Interviewer: What is the target?

Designer: A DUF2835 domain-containing protein from Alteromonadales, possibly just one domain of it. The site is mostly strands, with adjoining loops and a little helix.

Interviewer: The target sequence is: MQTEFYINLSYQQMLPYYQGSLQHVEVRDRLGRVLHIHARHFRSYFSPSGIQGLFRIQLSENGEFLSLQRISS

The starting binder, a nanobody, is: QVQLQESGGGLVQAGGSLKLSCTASGLTFSSYAMGWFRQIARKKREFVASISGGGGSTNYLDSVKGRFIISRDDAKNTLYLQMNSLKPEDTAVYYCAAAREVLFTDYGKGIEYWGQGTQVTVSS

Computed backbone of the complex, before any changes:
């Protein structure tokens, strides 16, 4: 299955995830569902400007993490 | 081998309180997002509350917000649900749930480990 969500975190809001004091990014998808996604899956998107964009997450039928991709900024 | 064991369920009158516990073994507890789900007979498991690894973020089903408090003690590998102002509609089997990579609040998709459940019965 897949779903999409927006992220708009400033550098200061991103910093706890980068430093590891917060382990999961909490997001809400377009259907209103809440996801706790381990911050390690956002690692390649950490930047001095924070994290912004529309993201797509893909999971297996059993809910296993398959991929996370930014699909627009 | 991962095990999640719930306790603290029981019979309570409407308006009363219960505190559920879930003790985890066989996993690095602090790395897991944890949640409570509940199931009324013949219905899908319903999300109740979730808490991120490290405890920094919580989320609640709207109908329990302000009445239930999820918490975790990573030193004891234990998840809690303090349930206050209980109503007959809160009657269900309550399940502890763990997911490291992704925890969905929708029907428990993404859950890697489930507990056996503990019955909560709220009488009018």
């Amino acid at each position: 299955m897949q779903t999409e969500f927006y992220i708009n975190l400033s550098y200061q809001q991103m910093l706890p995830y980068y430093q590891g004091s917060l382990q999961h990014v909490e997001v809400r998808d377009r259907l209103g569902r809440v996801l706790h996604i381990h911050a390690r899956h956002f690692r390649s998107y950490f930047s001095p400007s924070g994290i912004q964009g529309l993201f797509r997450i893909q999971l297996s039928e059993n809910g296993e993490f398959l991929s996370l991709q930014r699909i627009s900024s | 081998q991962v095990q999640l064991q719930e306790s603290g369920g029981g019979l309570v009158q409407a308006g009363g309180s219960l505190k559920l516990s879930c003790t985890a073994s066989g996993l690095t507890f602090s790395s897991y997002a944890m949640g409570w789900f509940r199931q009324i007979a013949r219905k899908k498991r319903e999300f109740v509350a979730s808490i991120s690894g490290g405890g920094g973020s919580t989320n609640y089903l709207d109908s329990v917000k302000g009445r239930f408090i999820i918490s975790r003690d990573d030193a004891k590998n234990t998840l809690y649900l303090q349930m206050n102002s209980l109503k007959p509609e809160d009657t269900a089997v309550y399940y502890c749930a763990a997911a490291r990579e992704v925890l969905f609040t929708d029907y428990g998709k993404g859950i890697e480990y489930w507990g056996q459940g503990t019955q909560v019965t709220v009488s009018s």

How should we read what follows?

Designer: All structures and binding effects here are computed, not measured in a laboratory. Numbering runs sequentially along each chain, without an antibody scheme. Each candidate is made from the best design so far, the incumbent, and compared with it.

Interviewer: In the binder's CDR2, Ser52 rests against target His24. Does Ser52 to Lys do anything to binding at all?

Designer: Yes, it is predicted to weaken it greatly, and no reliable pose emerges. Lysine is probably too long for this spot.

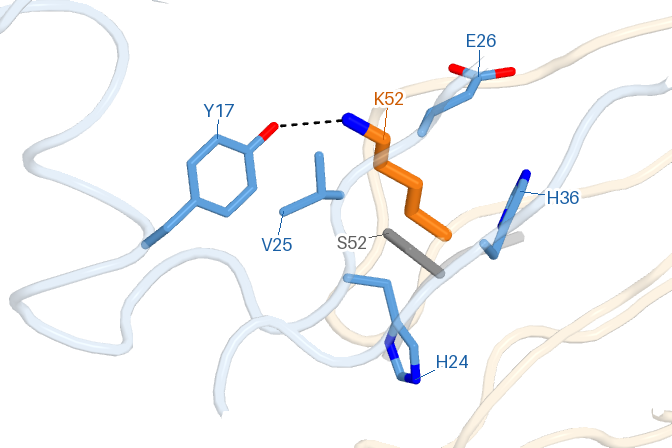
Ser52 to Lys near target His24, Glu26 and His36, with the old side chain gray, the new one orange and target residues blue. Here and below, any dashes link polar atoms that lie close in one sampled model; a bond that most other predictions lack is treated as absent in the text.

Interviewer: Glu101, in CDR3, pairs its backbone with target His38, forms a salt bridge with Arg40 and hydrogen-bonds to His41. Would Glu101 to His be a step backward?

Designer: Yes, predicted binding worsens sharply, and the placement is uncertain. Histidine lacks the negative charge that likely suits Arg40.

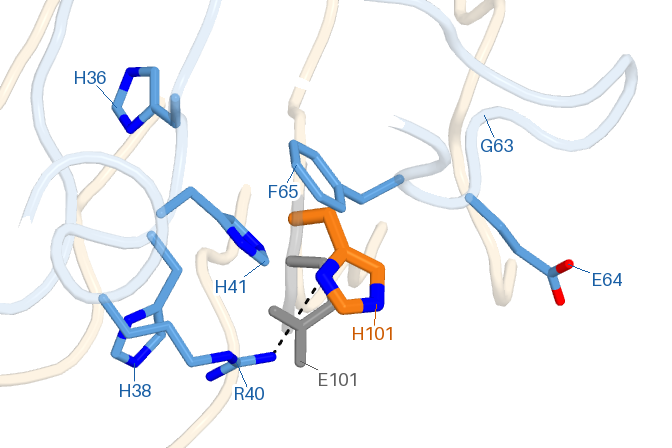
Glu101 to His near target His38, Arg40 and His41.

Interviewer: Leu103, also in CDR3, lies against target His36 and pairs backbones with it. How does Leu103 to His compare with the incumbent?

Designer: It is expected to bind far more weakly, with no dependable pose. A polar ring may be a poor replacement for a hydrophobic surface.

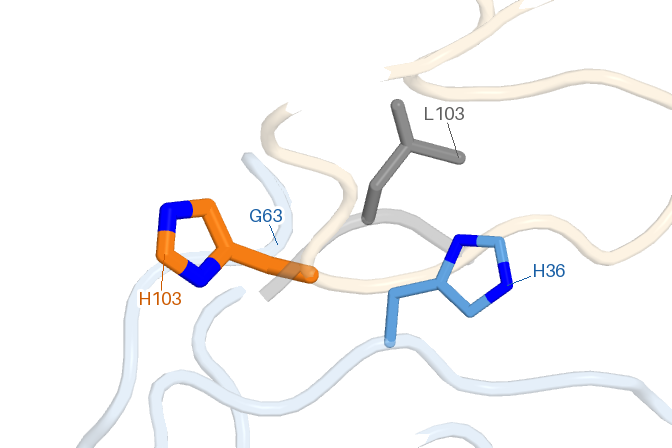
Leu103 to His near target His36 and Gly63.

Interviewer: At that same His36 contact, does Leu103 to Thr change binding?

Designer: Yes, it is much weaker in the prediction, and the pose is unresolved. Threonine, short and partly polar, probably covers too little of the histidine.

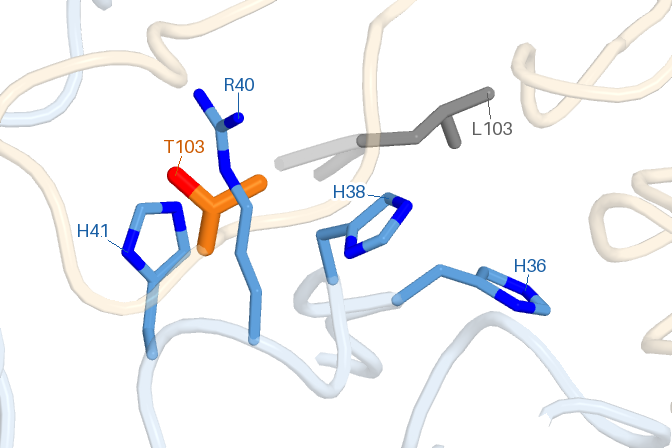
Leu103 to Thr, laid onto the earlier design's pose, near target His36 and His38.

Interviewer: Would Leu103 to Phe, again facing target His36, set the binder back?

Designer: No, it is a predicted step forward and becomes the incumbent. Phe103 keeps the backbone pairing and the packing, while binder Val102 gains contact with target Leu35. A broad, nonpolar ring plausibly covers His36 better.

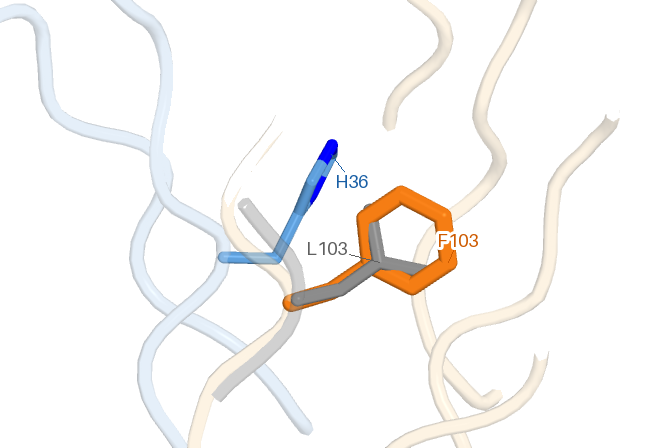
Leu103 to Phe beside target His36.

Interviewer: Back at Ser52, against target His24, describe how Ser52 to Gln binds.

Designer: More weakly than the incumbent, by prediction. Gln52 hydrogen-bonds to the target's His24 backbone and to His36, and packs against both residues. But binder Ala33 and Ser50 lose their packing on His36, so the longer side chain seems to gain contacts at its neighbors' expense.

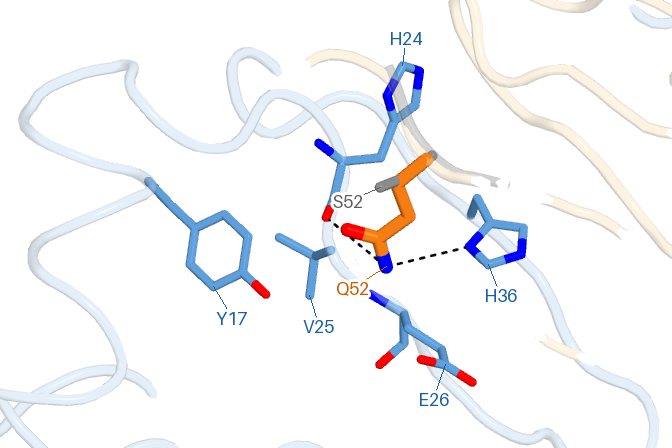
Ser52 to Gln near target His24 and His36.

Interviewer: Phe103 now covers target His36. Does Phe103 to Ala make any difference?

Designer: Yes, computed binding drops steeply, with no trustworthy pose. Alanine could still pair through its backbone, which suggests that side-chain bulk matters here.

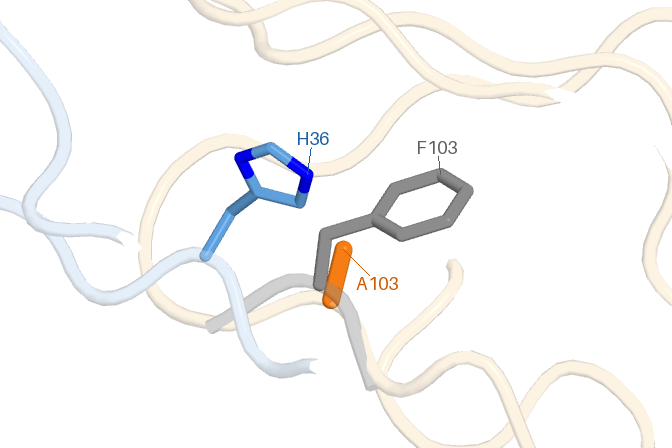
Phe103 to Ala beside target His36.

Interviewer: Next along CDR3, Phe104 touches target Met1, Arg33 and Leu35. Would Phe104 to Thr be a step backward?

Designer: No, more like standing still in the prediction, so the incumbent stays. Thr104 keeps only the Leu35 contact. The ring's wider reach appears dispensable in this design.

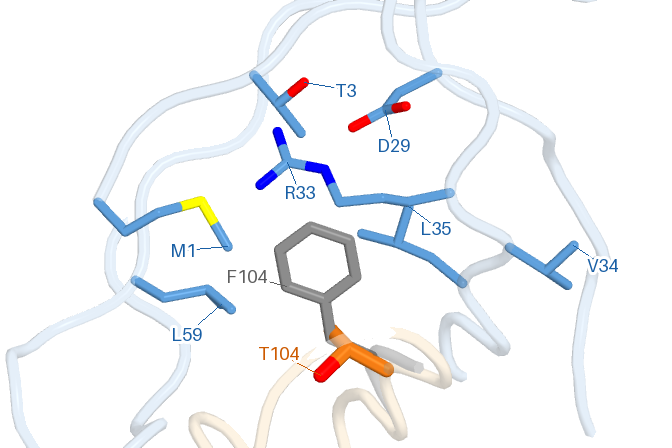
Phe104 to Thr near target Met1, Arg33 and Leu35.

Interviewer: Gly110, in CDR3, only grazes target Gly63. How does Gly110 to Ser compare?

Designer: It is modelled to bind far more tightly and takes over as incumbent. Ser110 merely brushes target Leu59 and Gly63. Elsewhere, binder Tyr107 settles against target Met1 and Leu59, and binder Asn59 hydrogen-bonds to target Arg28. Binder Val102 loses target Leu35, and binder Asp106 loses its salt bridge to target Arg33. Serine's own contacts don't explain the gain; replacing a flexible glycine may steady the loop.

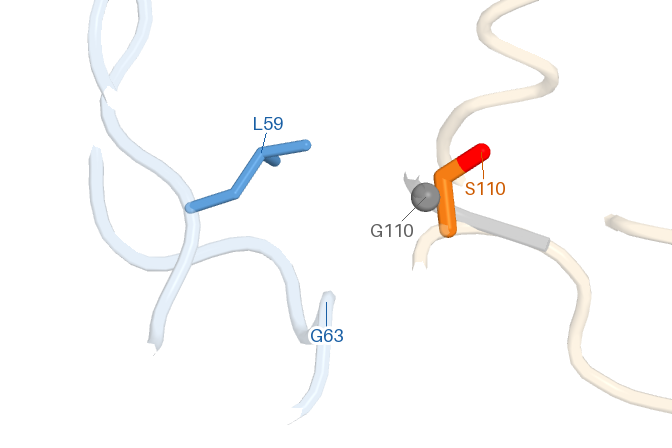
Gly110 to Ser near target Leu59 and Gly63.

Interviewer: Ala99, in CDR3, hardly reaches target His24. Does Ala99 to Met affect binding at all?

Designer: Yes, it is predicted to weaken it severely, leaving no convincing pose. The contacts offer little explanation, though methionine might crowd the base of the loop.

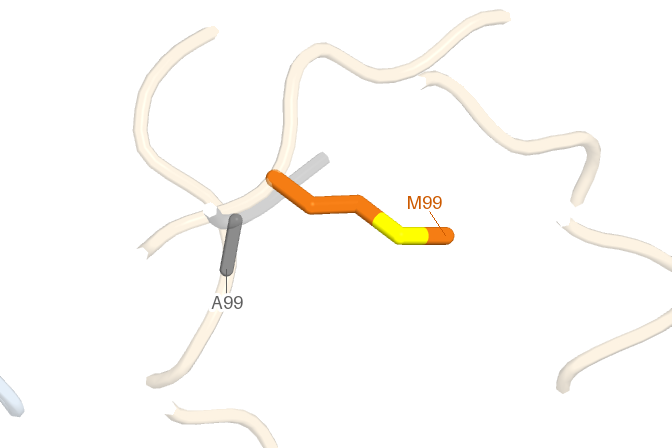
Ala99 to Met, with no target residue close enough to be drawn.

Interviewer: Ser50, in CDR2, hydrogen-bonds to target His36. Would Ser50 to Asp lose ground?

Designer: Yes, expected binding is much worse, and the placement is unreliable. Aspartate can accept hydrogen bonds, but burying its charge here probably costs more than it returns.

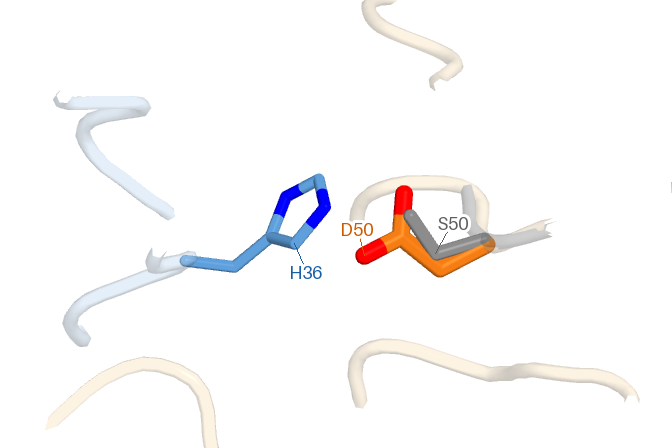
Ser50 to Asp, laid onto the earlier design's pose, beside target His36.

Interviewer: In this incumbent, Phe104 touches target Met1, Thr3, Arg33 and Leu35. Describe how Phe104 to Pro binds.

Designer: Far more weakly, according to the prediction. Pro104 only skims target Val34 and Leu35. Binder Val102 regains target Leu35, Asp106 recovers its salt bridge, and Ser110 packs against target Gly63. However, binder Ala33 loses target His36, and Asn59 loses its hydrogen bonds to target Glu26 and Arg28. Since threonine is tolerated, proline's rigid backbone is a likelier cause than the missing aromatic ring.

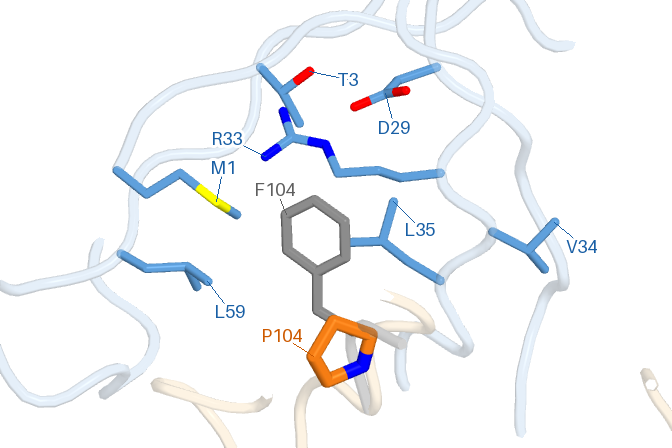
Phe104 to Pro near target Met1, Val34 and Leu35.

Interviewer: Ser52 still rests on target His24. Does Ser52 to Gly do anything?

Designer: Yes, it strengthens predicted binding, giving a new incumbent. Gly52 makes only glancing contact with target His24 and His36, but binder Gly53 gains a backbone-to-backbone hydrogen bond with target Gln23, and binder Tyr107 bonds to the backbone of target Glu61. Removing the side chain may let CDR2 settle closer, consistent with the lysine and glutamine results.

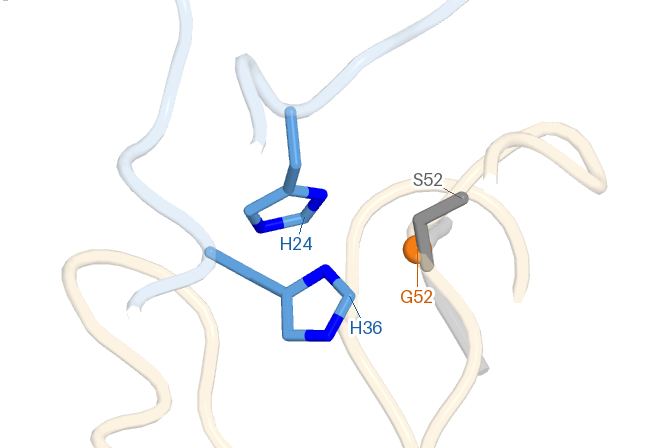
Ser52 to Gly beside target His24 and His36.

Interviewer: With Phe104 against target Met1, Arg33 and Leu35, would Phe104 to Glu be a step backward?

Designer: Yes, a large one in the prediction. Glu104 ends up elsewhere, hydrogen-bonding to the backbones of target His36 and His38 and to His41. Binder Asn59 loses target Arg28, Val102 loses target Ile57, and Tyr107 loses target Glu61. The charge probably suits the hydrophobic patch poorly, so the loop shifts along the strand.

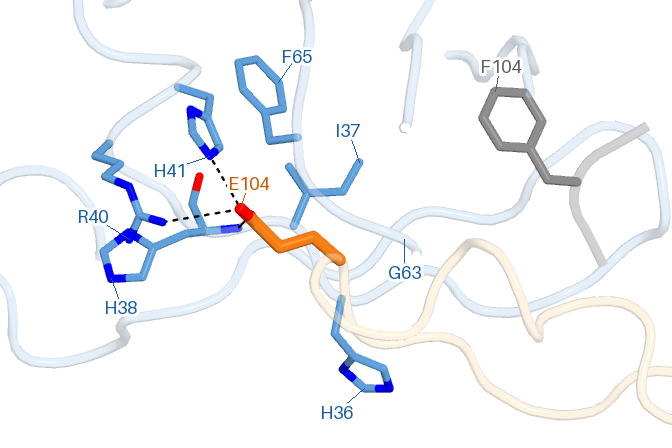
Phe104 to Glu, with the old binder laid onto the new pose, near target His36, His38 and His41.

Interviewer: Glu101 still engages target His38, Arg40 and His41. How does Glu101 to Ile compare?

Designer: Its computed binding is far weaker, and no pose is credible. Isoleucine offers neither a charge nor side-chain hydrogen bonds. As with histidine, losing the acid is the likely problem.

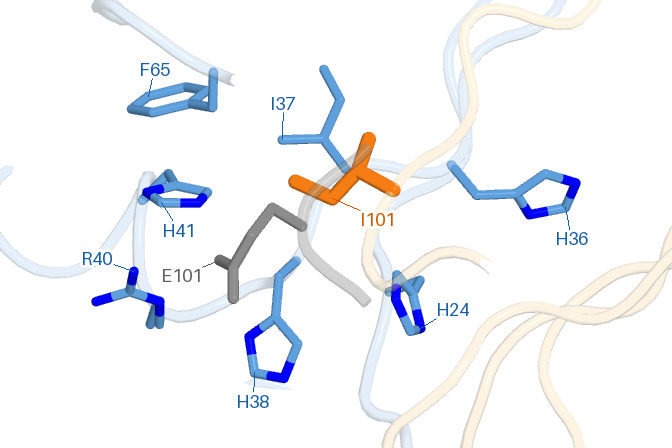
Glu101 to Ile, laid onto the earlier design's pose, near target His38, Arg40 and His41.

Interviewer: With Gly52 in place and Phe104 on target Met1, Arg33 and Leu35, does Phe104 to Pro alter binding?

Designer: Yes, it is expected to weaken it, though less drastically than before. Pro104 again just grazes target Val34 and Leu35. Binder Ser110 gains packing on target Gly63, but Asn59, Val102 and Tyr107 lose target Arg28, Ile57 and Met1, respectively. Those scattered losses again suggest a distorted loop.

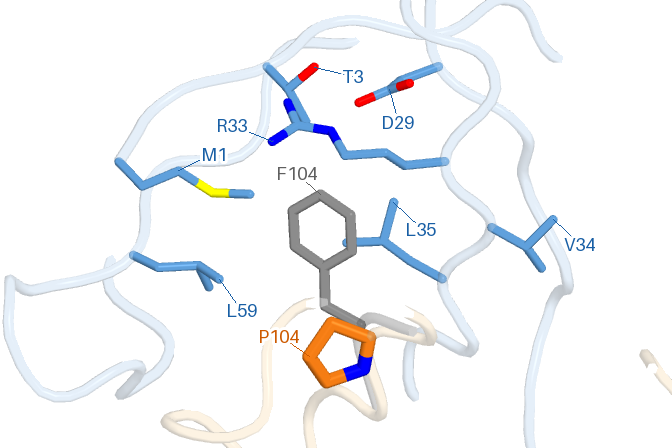
Phe104 to Pro near target Arg33, Val34 and Leu35.

Interviewer: Ala33, in CDR1, sits against target His24 and His36. Would Ala33 to Leu be a setback?

Designer: Yes, modelled binding falls a long way. Leu33 touches both histidines, but binder Ser50 loses its hydrogen bond and packing with His36, and Gly53 loses its backbone bond to target Gln23. The extra bulk probably props CDR2 away from the target.

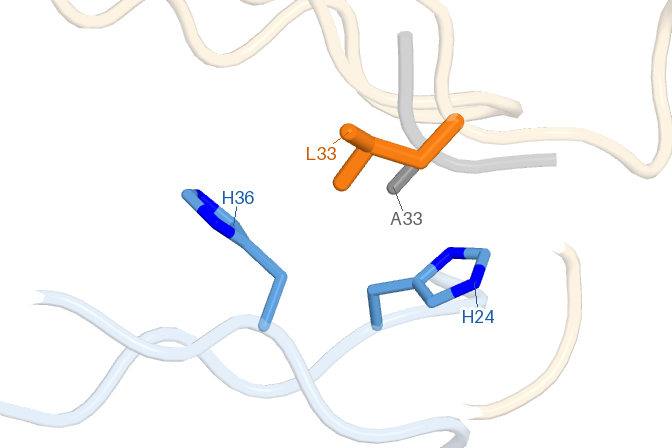
Ala33 to Leu beside target His24 and His36.

Interviewer: Phe103 packs against target His36 and pairs with its backbone. Describe how Phe103 to Thr binds.

Designer: Much more weakly than the incumbent, the prediction says, with no settled pose. The improvements elsewhere apparently cannot make up for a small, partly polar side chain here.

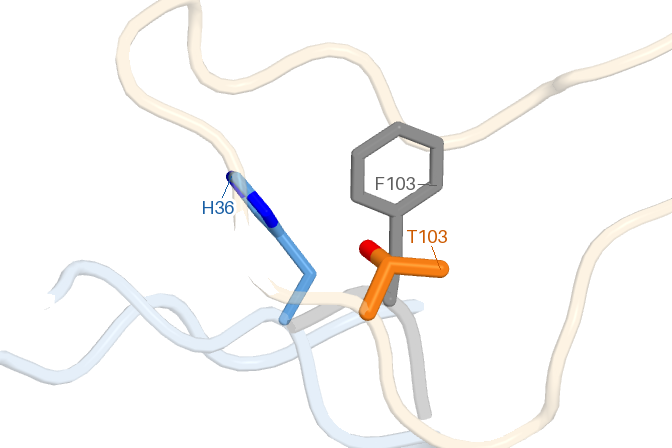
Phe103 to Thr beside target His36.

Interviewer: Which design comes out best overall?

Designer: The one carrying Leu103 to Phe, Gly110 to Ser and Ser52 to Gly. It has a confidently modelled interface and is predicted to bind far better than the starting nanobody.

Its sequence is: QVQLQESGGGLVQAGGSLKLSCTASGLTFSSYAMGWFRQIARKKREFVASIGGGGGSTNYLDSVKGRFIISRDDAKNTLYLQMNSLKPEDTAVYYCAAAREVFFTDYGKSIEYWGQGTQVTVSS

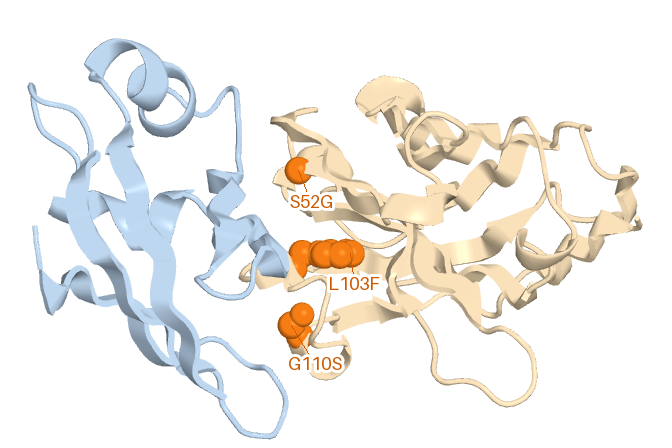
The final complex, with the target pale blue, the binder pale orange and side chains that differ from the start as orange spheres.

Interviewer: What does this target want from a binder?

Designer: The predictions favor a CDR3 lying along the target's strand, with binder positions 101, 103 and 105 pairing backbones with His38, His36 and Val34. They favor glutamate at 101, facing target Arg40 and His41, and a large hydrophobic side chain at 103, with phenylalanine ahead of leucine. Binder Val102 and Tyr107 add packing around target Leu59, and Asn59 hydrogen-bonds to target Glu26 and Arg28, though none of those binder positions is varied. Serine is preferred to glycine at 110, perhaps for loop shape.

Around target His24 and His36, the predictions favor small binder residues: alanine at 33 and 99, serine at 50 and glycine at 52. They argue against bulk or charge there, against losing the acid at 101, and against small or polar residues at 103. Position 104 tolerates threonine where tried, but proline and glutamate are best avoided.